A phenylalanine lies on a strand of the target, just beyond a loop carrying two prolines. The target is a RusA family crossover junction endodeoxyribonuclease from Leuconostoc, and its partner is a 94-residue minibinder.

Target sequence: MNITIPLTVSPSPHNQSKTNRYGGVYKSKREIAYITELEQAINKLHIQERYVEQYLTVRYTFGIKPPKSWSIKKTTQALEQTILPTNKTIGDIDNIVKSTQDVLMRTNIIDDDSNIVNLSATKIYSPEPFVQIEVQQYEPITRTIRTKNKT

Starting binder: SEIEKLLEELEEKIREEIKDPKEREAAEKLAEKLAEKFEERLAAASSSTTTVIAGAHVQLAGGRTVYLNAQMSRQRDGSGWKVTSANVFLFLAR

Here is the predicted structure of the unmutated complex.
């Protein structure tokens, strides 16, 4: 499976749980906005693939929109990838993977992110936000040397 | 070469994503510019660099934007570079 999903909000990190006064856990508004939009977009695609109890290779590309306050020159540098999205407010890439994988599990594309044995992820700047998700079955290399000359 | 493979993959995706002949021509010229950027960035990459990414965009007549991006990764055995991602987007005008 390889899908590319245009978004209106930039991919956003899973935040460390904050406790309310009763000890409960909640997500930030930013993460909620991202996962809500991503879930809705995925559901509209009517994806038939379901990866259950199998080894997975997953690749992500996250398109981050440059700040509107940047100059034309700096925005052009960002879109040419001579500047990369490393500001603290953008979020750590592992946390963005986590929020994205939560959506993949909620939409039943994958049963469990523990099945991911090979993972790559990249943040880039884009004129508009997007996420690209590639999921493939990972086949372990089985090195059985077989002779074809059996009787 | 791997740059030729990138250009072929981008041209294929342009044909899939962009139907208007004038927009296709603009996107194909942009793909050539992106390929030139990869030639330059791969040549400048240090031996410790394992990933190179680049993007390019152009605003079209009618206010639409073509955005291309790609990623190449150095093979683990040090034998060369491989295209790991190539994308073509056509965004609506603002």
């Amino acid at each position: 499976m390889n899908i590319t999903i245009p978004l209106t909000v930039s991919p956003s990190p899973h935040n460390q749980s904050k406790t309310n006064r009763y000890g409960g856990v909640y997500k930030s508004k930013r993460e909620i906005a991202y996962i809500t939009e991503l879930e809705q977009a995925i559901n509209k695609l009517h994806i038939q693939e379901r990866y259950v109890e199998q080894y997975l290779t997953v690749r992500y590309t996250f398109g981050i929109k440059p700040p509107k306050s940047w100059s034309i020159k700096k925005t052009t540098q960002a879109l040419e990838q001579t500047i990369l999205p490393t500001n603290k407010t953008i979020g750590d890439i592992d946390n963005i993977v986590k929020s994205t994988q939560d959506v993949l599990m909620r939409t039943n594309i994958i049963d469990d992110d523990s099945n991911i044995v090979n993972l790559s992820a990249t943040k880039i700047y884009s004129p508009e936000p997007f996420v690209q998700i590639e999921v493939q079955q990972y086949e372990p290399i089985t090195r059985t040397i077989r002779t074809k000359n059996k009787t | 070469s791997e740059i030729e493979k990138l250009l072929e993959e981008l041209e294929e995706k342009i044909r899939e994503e962009i139907k208007d002949p004038k927009e296709r021509e603009a996107a194909e010229k942009l793909a050539e510019k992106l390929a030139e950027k990869f030639e330059e960035r791969l040549a400048a990459a240090s031996s410790s660099t394992t990933t190179v990414i680049a993007g390019a965009h152009v605003q079209l007549a009618g206010g639409r934007t073509v955005y291309l991006n790609a990623q190449m990764s150095r093979q683990r055995d040090g034998s060369g570079w491989k295209v790991t991602s190539a994308n073509v987007f056509l965004f609506l005008a603002r």

All structures and binding effects here come from prediction, and none from the laboratory.

That phenylalanine is target F130, which together with target T4 meets binder F89. Nearby, binder Y67 and F91 lie against the loop around target P127, while K37 and R41, on the binder's second helix, reach target E80. Each candidate edits the running best, initially this starting binder.

Problem: Will I53W+N69E, on the first and second strands, let the binder engage the target more strongly?

Solution: No, less strongly, by prediction. Binder I53 rests against target Q81 and L84, and binder N69 against target I124. The candidate cannot be placed reliably, so neither the added bulk nor the added charge can be singled out. The starting binder stays.

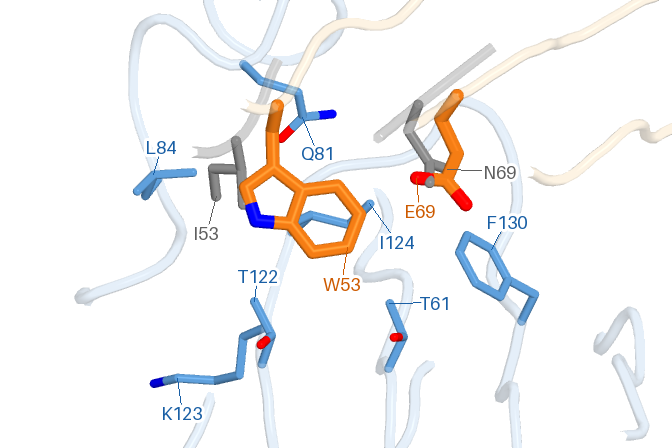
I53W+N69E, with old side chains gray, new ones orange, and target residues, including Q81, L84 and I124, blue. Here and below, any dashes link polar atoms that lie close in one sampled model; the description keeps to bonds found in a majority of the models.

Problem: Which direction does binding move with R41Y+A54R, on the second helix and first strand?

Solution: Downward, in the prediction. Binder R41 hydrogen-bonds to the backbone of target E80, while binder A54 only grazes target E80 and Q81. Losing that bond or crowding this stretch could hurt, but no dependable pose emerges to tell us. Both edits are dropped.

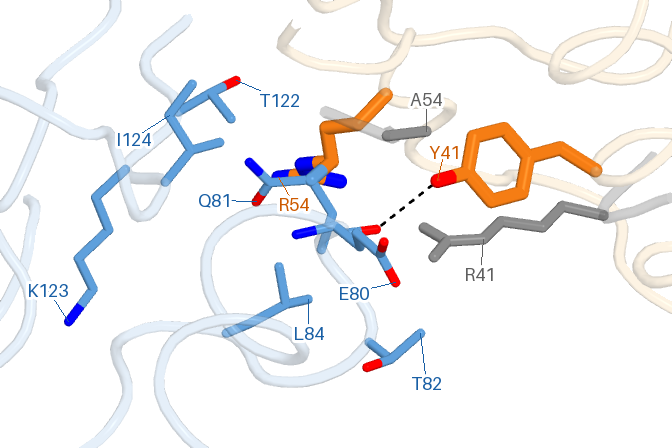
R41Y+A54R near target E80, Q81 and T82.

Problem: Does F89V, on the third strand, reduce the binder's affinity for the target?

Solution: No, it greatly raises predicted affinity and gives a new running best. Valine keeps the contacts with target T4 and F130. Binder H57 and T65 now reach target P127, and binder Y67 bonds to the backbone of target L79, although hydrogen bonds to target T122 and Q132 disappear. The smaller, strand-favoring side chain probably lets the sheet settle against the target's loop.

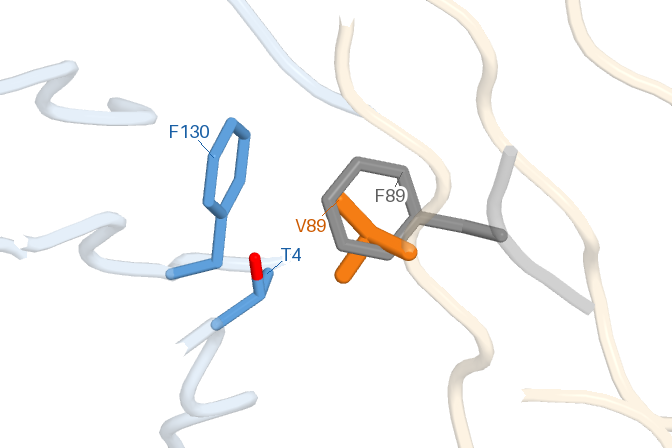
F89V beside target T4 and F130.

Problem: True or false: compared with the running best, L90F+R94W, on the third strand and terminal loop, changes binding very little.

Solution: False; predicted binding deteriorates, and the pair is dropped. Either side chain at binder position 90 merely brushes target P6. Tryptophan replaces the salt bridge from binder R94 to target E128 with packing, perhaps a poor exchange beside an acid. Elsewhere, contacts with target T82 and L84 go, while the bond to target T122 returns.

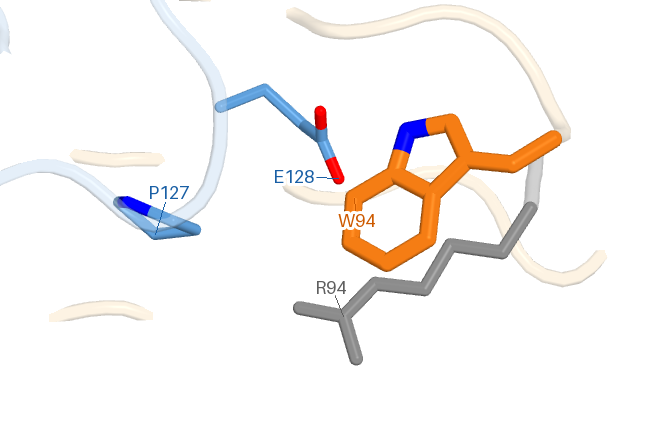
R94W beside target P127 and E128.

Problem: Will G55H+N87D, on the first and third strands, strengthen the binder's hold?

Solution: No, the predicted hold is far weaker, so the running best stands. Binder G55 skims target L79, E80 and Q81, and binder N87 leans on target Q132. Histidine may not fit where glycine sits, but with two edits and no trustworthy pose, that remains an inference.

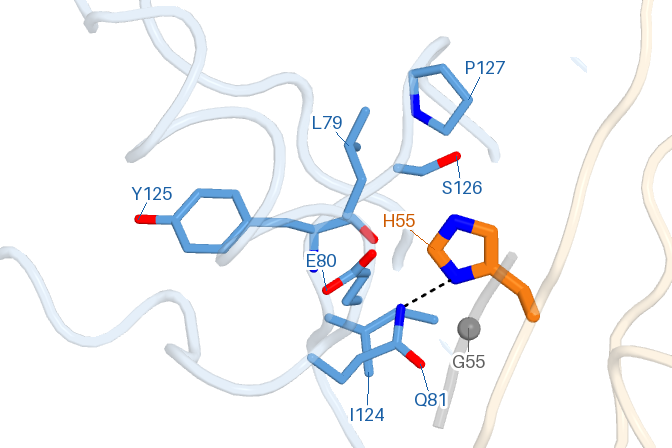
G55H near target L79, E80 and Q81.

Problem: Which way does binding move with N87E+F91L, both on the third strand?

Solution: Sharply downward, as computed, and neither edit is kept. Binder N87 meets target Q132, while binder F91 spreads across target P6, E128, P129 and F130. Leucine may cover that patch less well than a flat ring, though the new charge could also matter and the candidate's placement is uncertain.

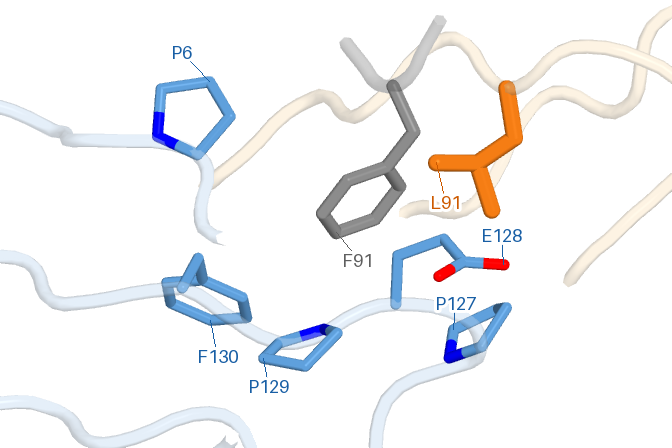
F91L among target P6, E128, P129 and F130.

Problem: Does R41K+G55V, on the second helix and first strand, reduce affinity?

Solution: Yes, it reduces predicted affinity severely, and the pair is discarded. Lysine keeps the charge of binder R41 but may miss its hydrogen bonds to target T82 and the E80 backbone. Valine, like histidine earlier, adds bulk where binder G55 approaches the target. Without a credible pose, either explanation is possible.

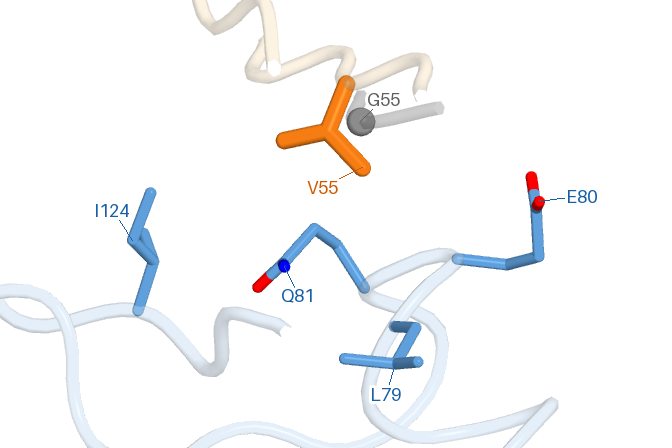
G55V near target L79, E80, Q81 and I124.

Problem: True or false: Y67F, on the second strand, changes binding very little.

Solution: False; predicted binding improves, and Y67F is carried forward. Removing the hydroxyl costs hydrogen bonds to target Q81 and the backbones of target L79 and Y125, and binder I53 leaves target L84. Yet the ring stays against target S126, P127 and F130 and adds I124. This spot apparently values nonpolar packing above those bonds.

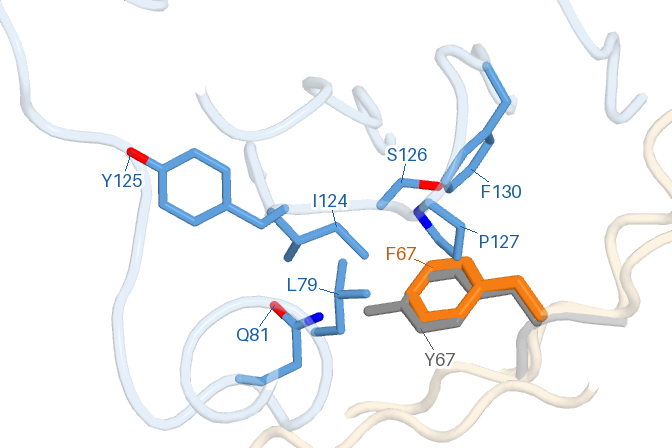
Y67F among target Q81, I124, P127 and F130.

Problem: Will F67N, at that same position, let the binder engage more strongly?

Solution: No, far less strongly in the model, so F67 stays. Asparagine hydrogen-bonds to target S126 and still touches P127, but gives up I124 and F130. New contacts elsewhere with target T61 and P6 do not compensate. A small polar group probably leaves the ring's space poorly filled.

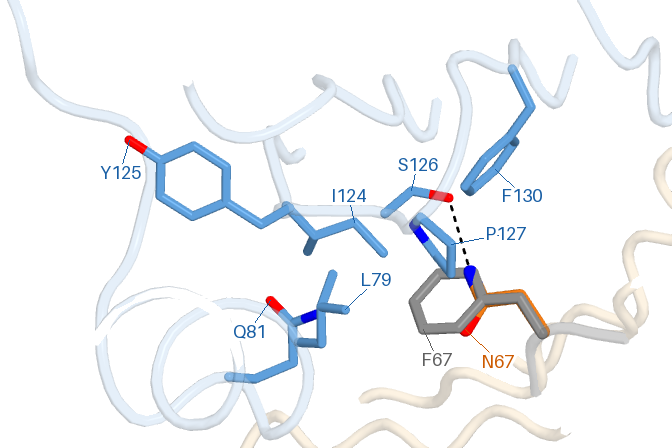
F67N among target I124, S126, P127 and F130.

Problem: Which direction does binding move with A54N, on the first strand?

Solution: Nowhere; predicted binding stays about flat, and A54 remains. Alanine and asparagine both only graze target E80 and Q81, so the amide seems to find no useful partner.

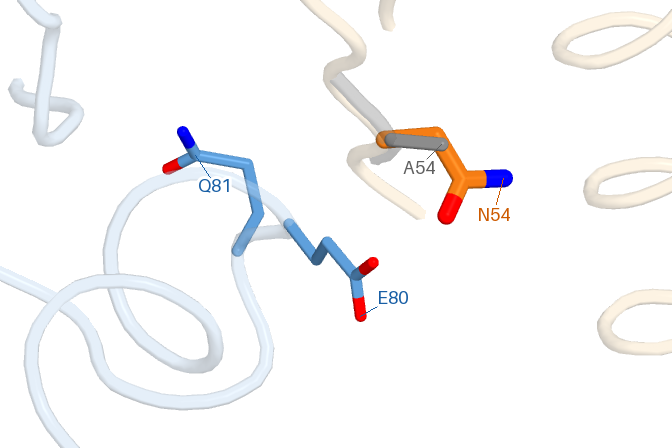
A54N beside target E80 and Q81.

Problem: Does N69S, on the second strand, reduce the binder's affinity?

Solution: No, it leaves expected affinity roughly as is, and the edit is not adopted. The shorter serine nearly loses the contact that asparagine makes with target I124, suggesting that this contact contributes little.

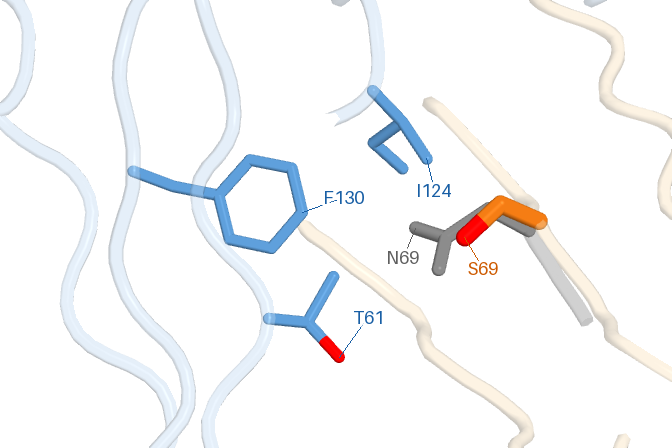
N69S near target T61, I124 and F130.

Problem: True or false: compared with the running best, N69F changes binding very little.

Solution: True, as predicted, so N69 stays. The ring reaches target T61 and F130 as well as I124, and binder N87 gains a hydrogen bond to target Q132. The contacts do not explain why these additions bring no benefit.

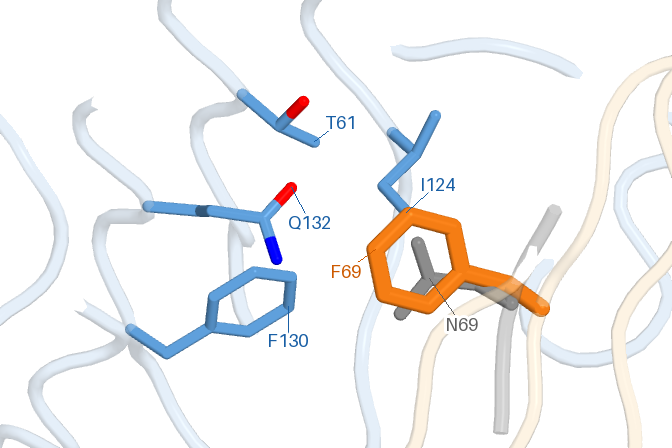
N69F near target T61, I124, F130 and Q132.

Problem: Will I53L+H57V, both on the first strand, let the binder engage more strongly?

Solution: Yes, more strongly by prediction, and both enter the running best. Where isoleucine meets only target Q81, leucine also reaches L84 and T122. Valine preserves histidine's contacts with target L79 and P127. Leucine's different branching may suit this surface, but the gain belongs to the pair.

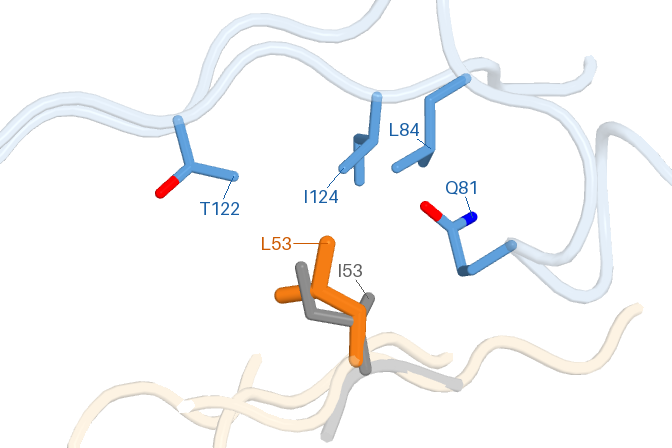
I53L beside target Q81, L84 and T122.

Problem: Where does binding go with N87D+V89A+F91I, all along the third strand?

Solution: Steeply downward, as modelled, and all are dropped. Binder residue 87 leaves target Q132, alanine loses valine's hold on target T4 and F130, and isoleucine keeps target P127 and E128 but loses P6 and F130. Binder F67 also slips off target F130, while new contacts form with target L79, E80 and Q132. Trimming this face probably removes too much nonpolar surface, though the added charge may contribute.

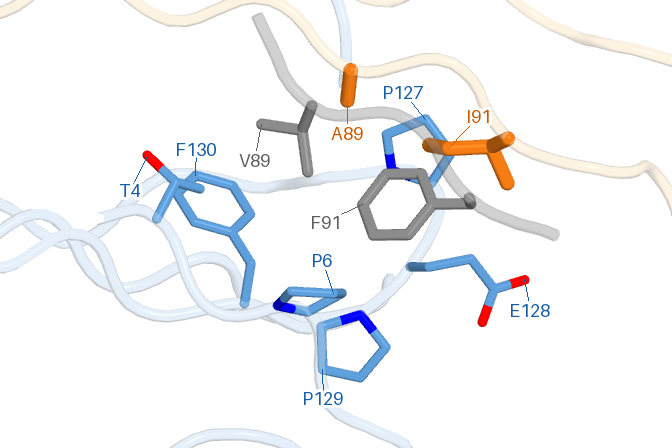
V89A+F91I near target T4, P6, P127 and F130.

Problem: Does D77G, in a binder loop, reduce affinity?

Solution: No, computed affinity is essentially unchanged, and D77 is retained. Neither aspartate nor glycine makes lasting contact with the target, which plausibly accounts for the indifference.

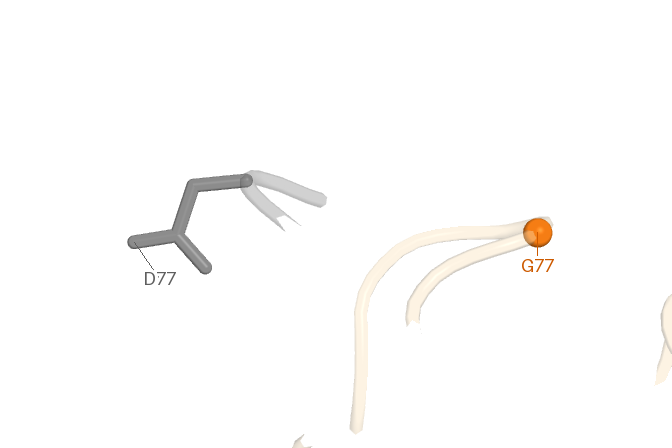
D77G, with the old binder laid onto the new pose and no target residue close enough to draw.

Problem: True or false: F67R, on the second strand, makes little difference to binding.

Solution: False; predicted binding deteriorates badly, and F67 stays. Arginine hydrogen-bonds to target Q81 and the backbones of target L79 and Y125, the same partners tyrosine has, but forfeits the packing against target I124, S126, P127 and F130. Again, polar bonds seem unable to replace the ring.

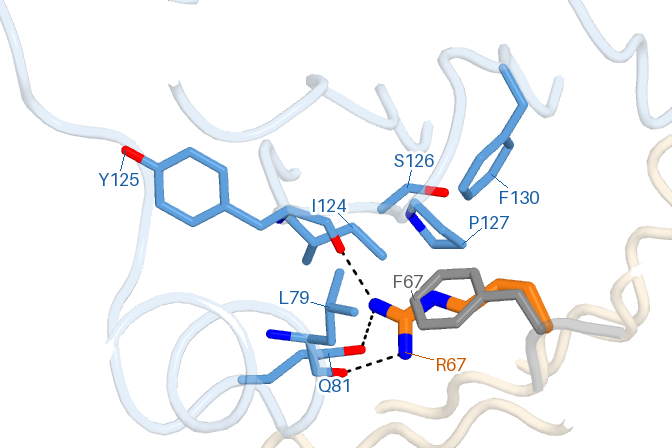
F67R among target L79, Q81, Y125 and F130.

Problem: Will K37L+Q59F+Q71E, on the second helix, first strand and second strand respectively, strengthen engagement?

Solution: Yes, predicted engagement is stronger, and all three are kept. Leucine gives up lysine's salt bridge and packing with target E80, binder residue 59 has no persistent target contact in either form, and glutamate retains glutamine's hydrogen bond to target T122. Binder F91 picks up target P129, but the contacts offer no clear explanation, and no single edit can claim the gain.

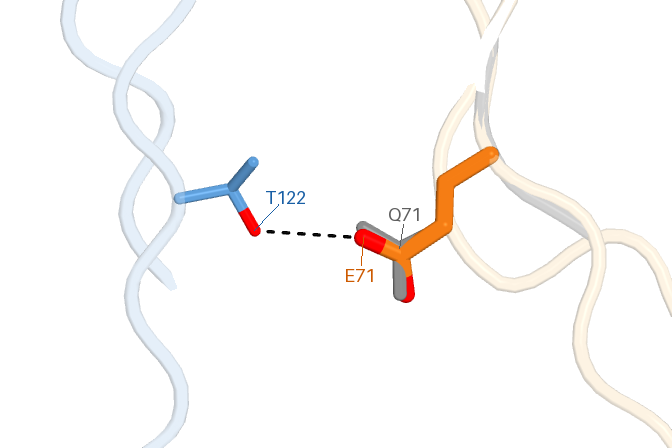
Q71E beside target T122.

The best design overall carries K37L+I53L+H57V+Q59F+Y67F+Q71E+F89V and is predicted to bind far better than the start.

Final binder: SEIEKLLEELEEKIREEIKDPKEREAAEKLAEKLAELFEERLAAASSSTTTVLAGAVVFLAGGRTVFLNAEMSRQRDGSGWKVTSANVVLFLAR

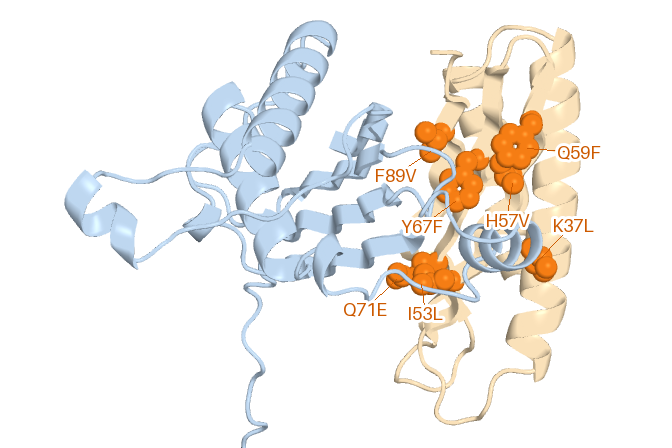
The final complex, with the target pale blue, the binder pale orange and side chains that differ from the start as orange spheres.

What, then, does this target want? The predictions favor well-fitted nonpolar side chains around target P127 and F130: phenylalanine at binder position 67, a compact valine at 89, and probably the ring at 91. They favor binder L53 and V57 as a pair, covering target L79, Q81, L84 and T122. Around that core, the favored design keeps polar links from binder R41 to the target E80 backbone, binder E71 to target T122, and binder R94 to target E128.

The predictions argue most directly against trading the ring at binder position 67 for a polar or charged side chain, or restoring phenylalanine at 89. Bulk at binder position 55 and acids at 87 also look unfavorable, though they appear only alongside other edits. Single edits at binder positions 54, 69 and 77 leave predicted binding about where it is, even when they add contacts.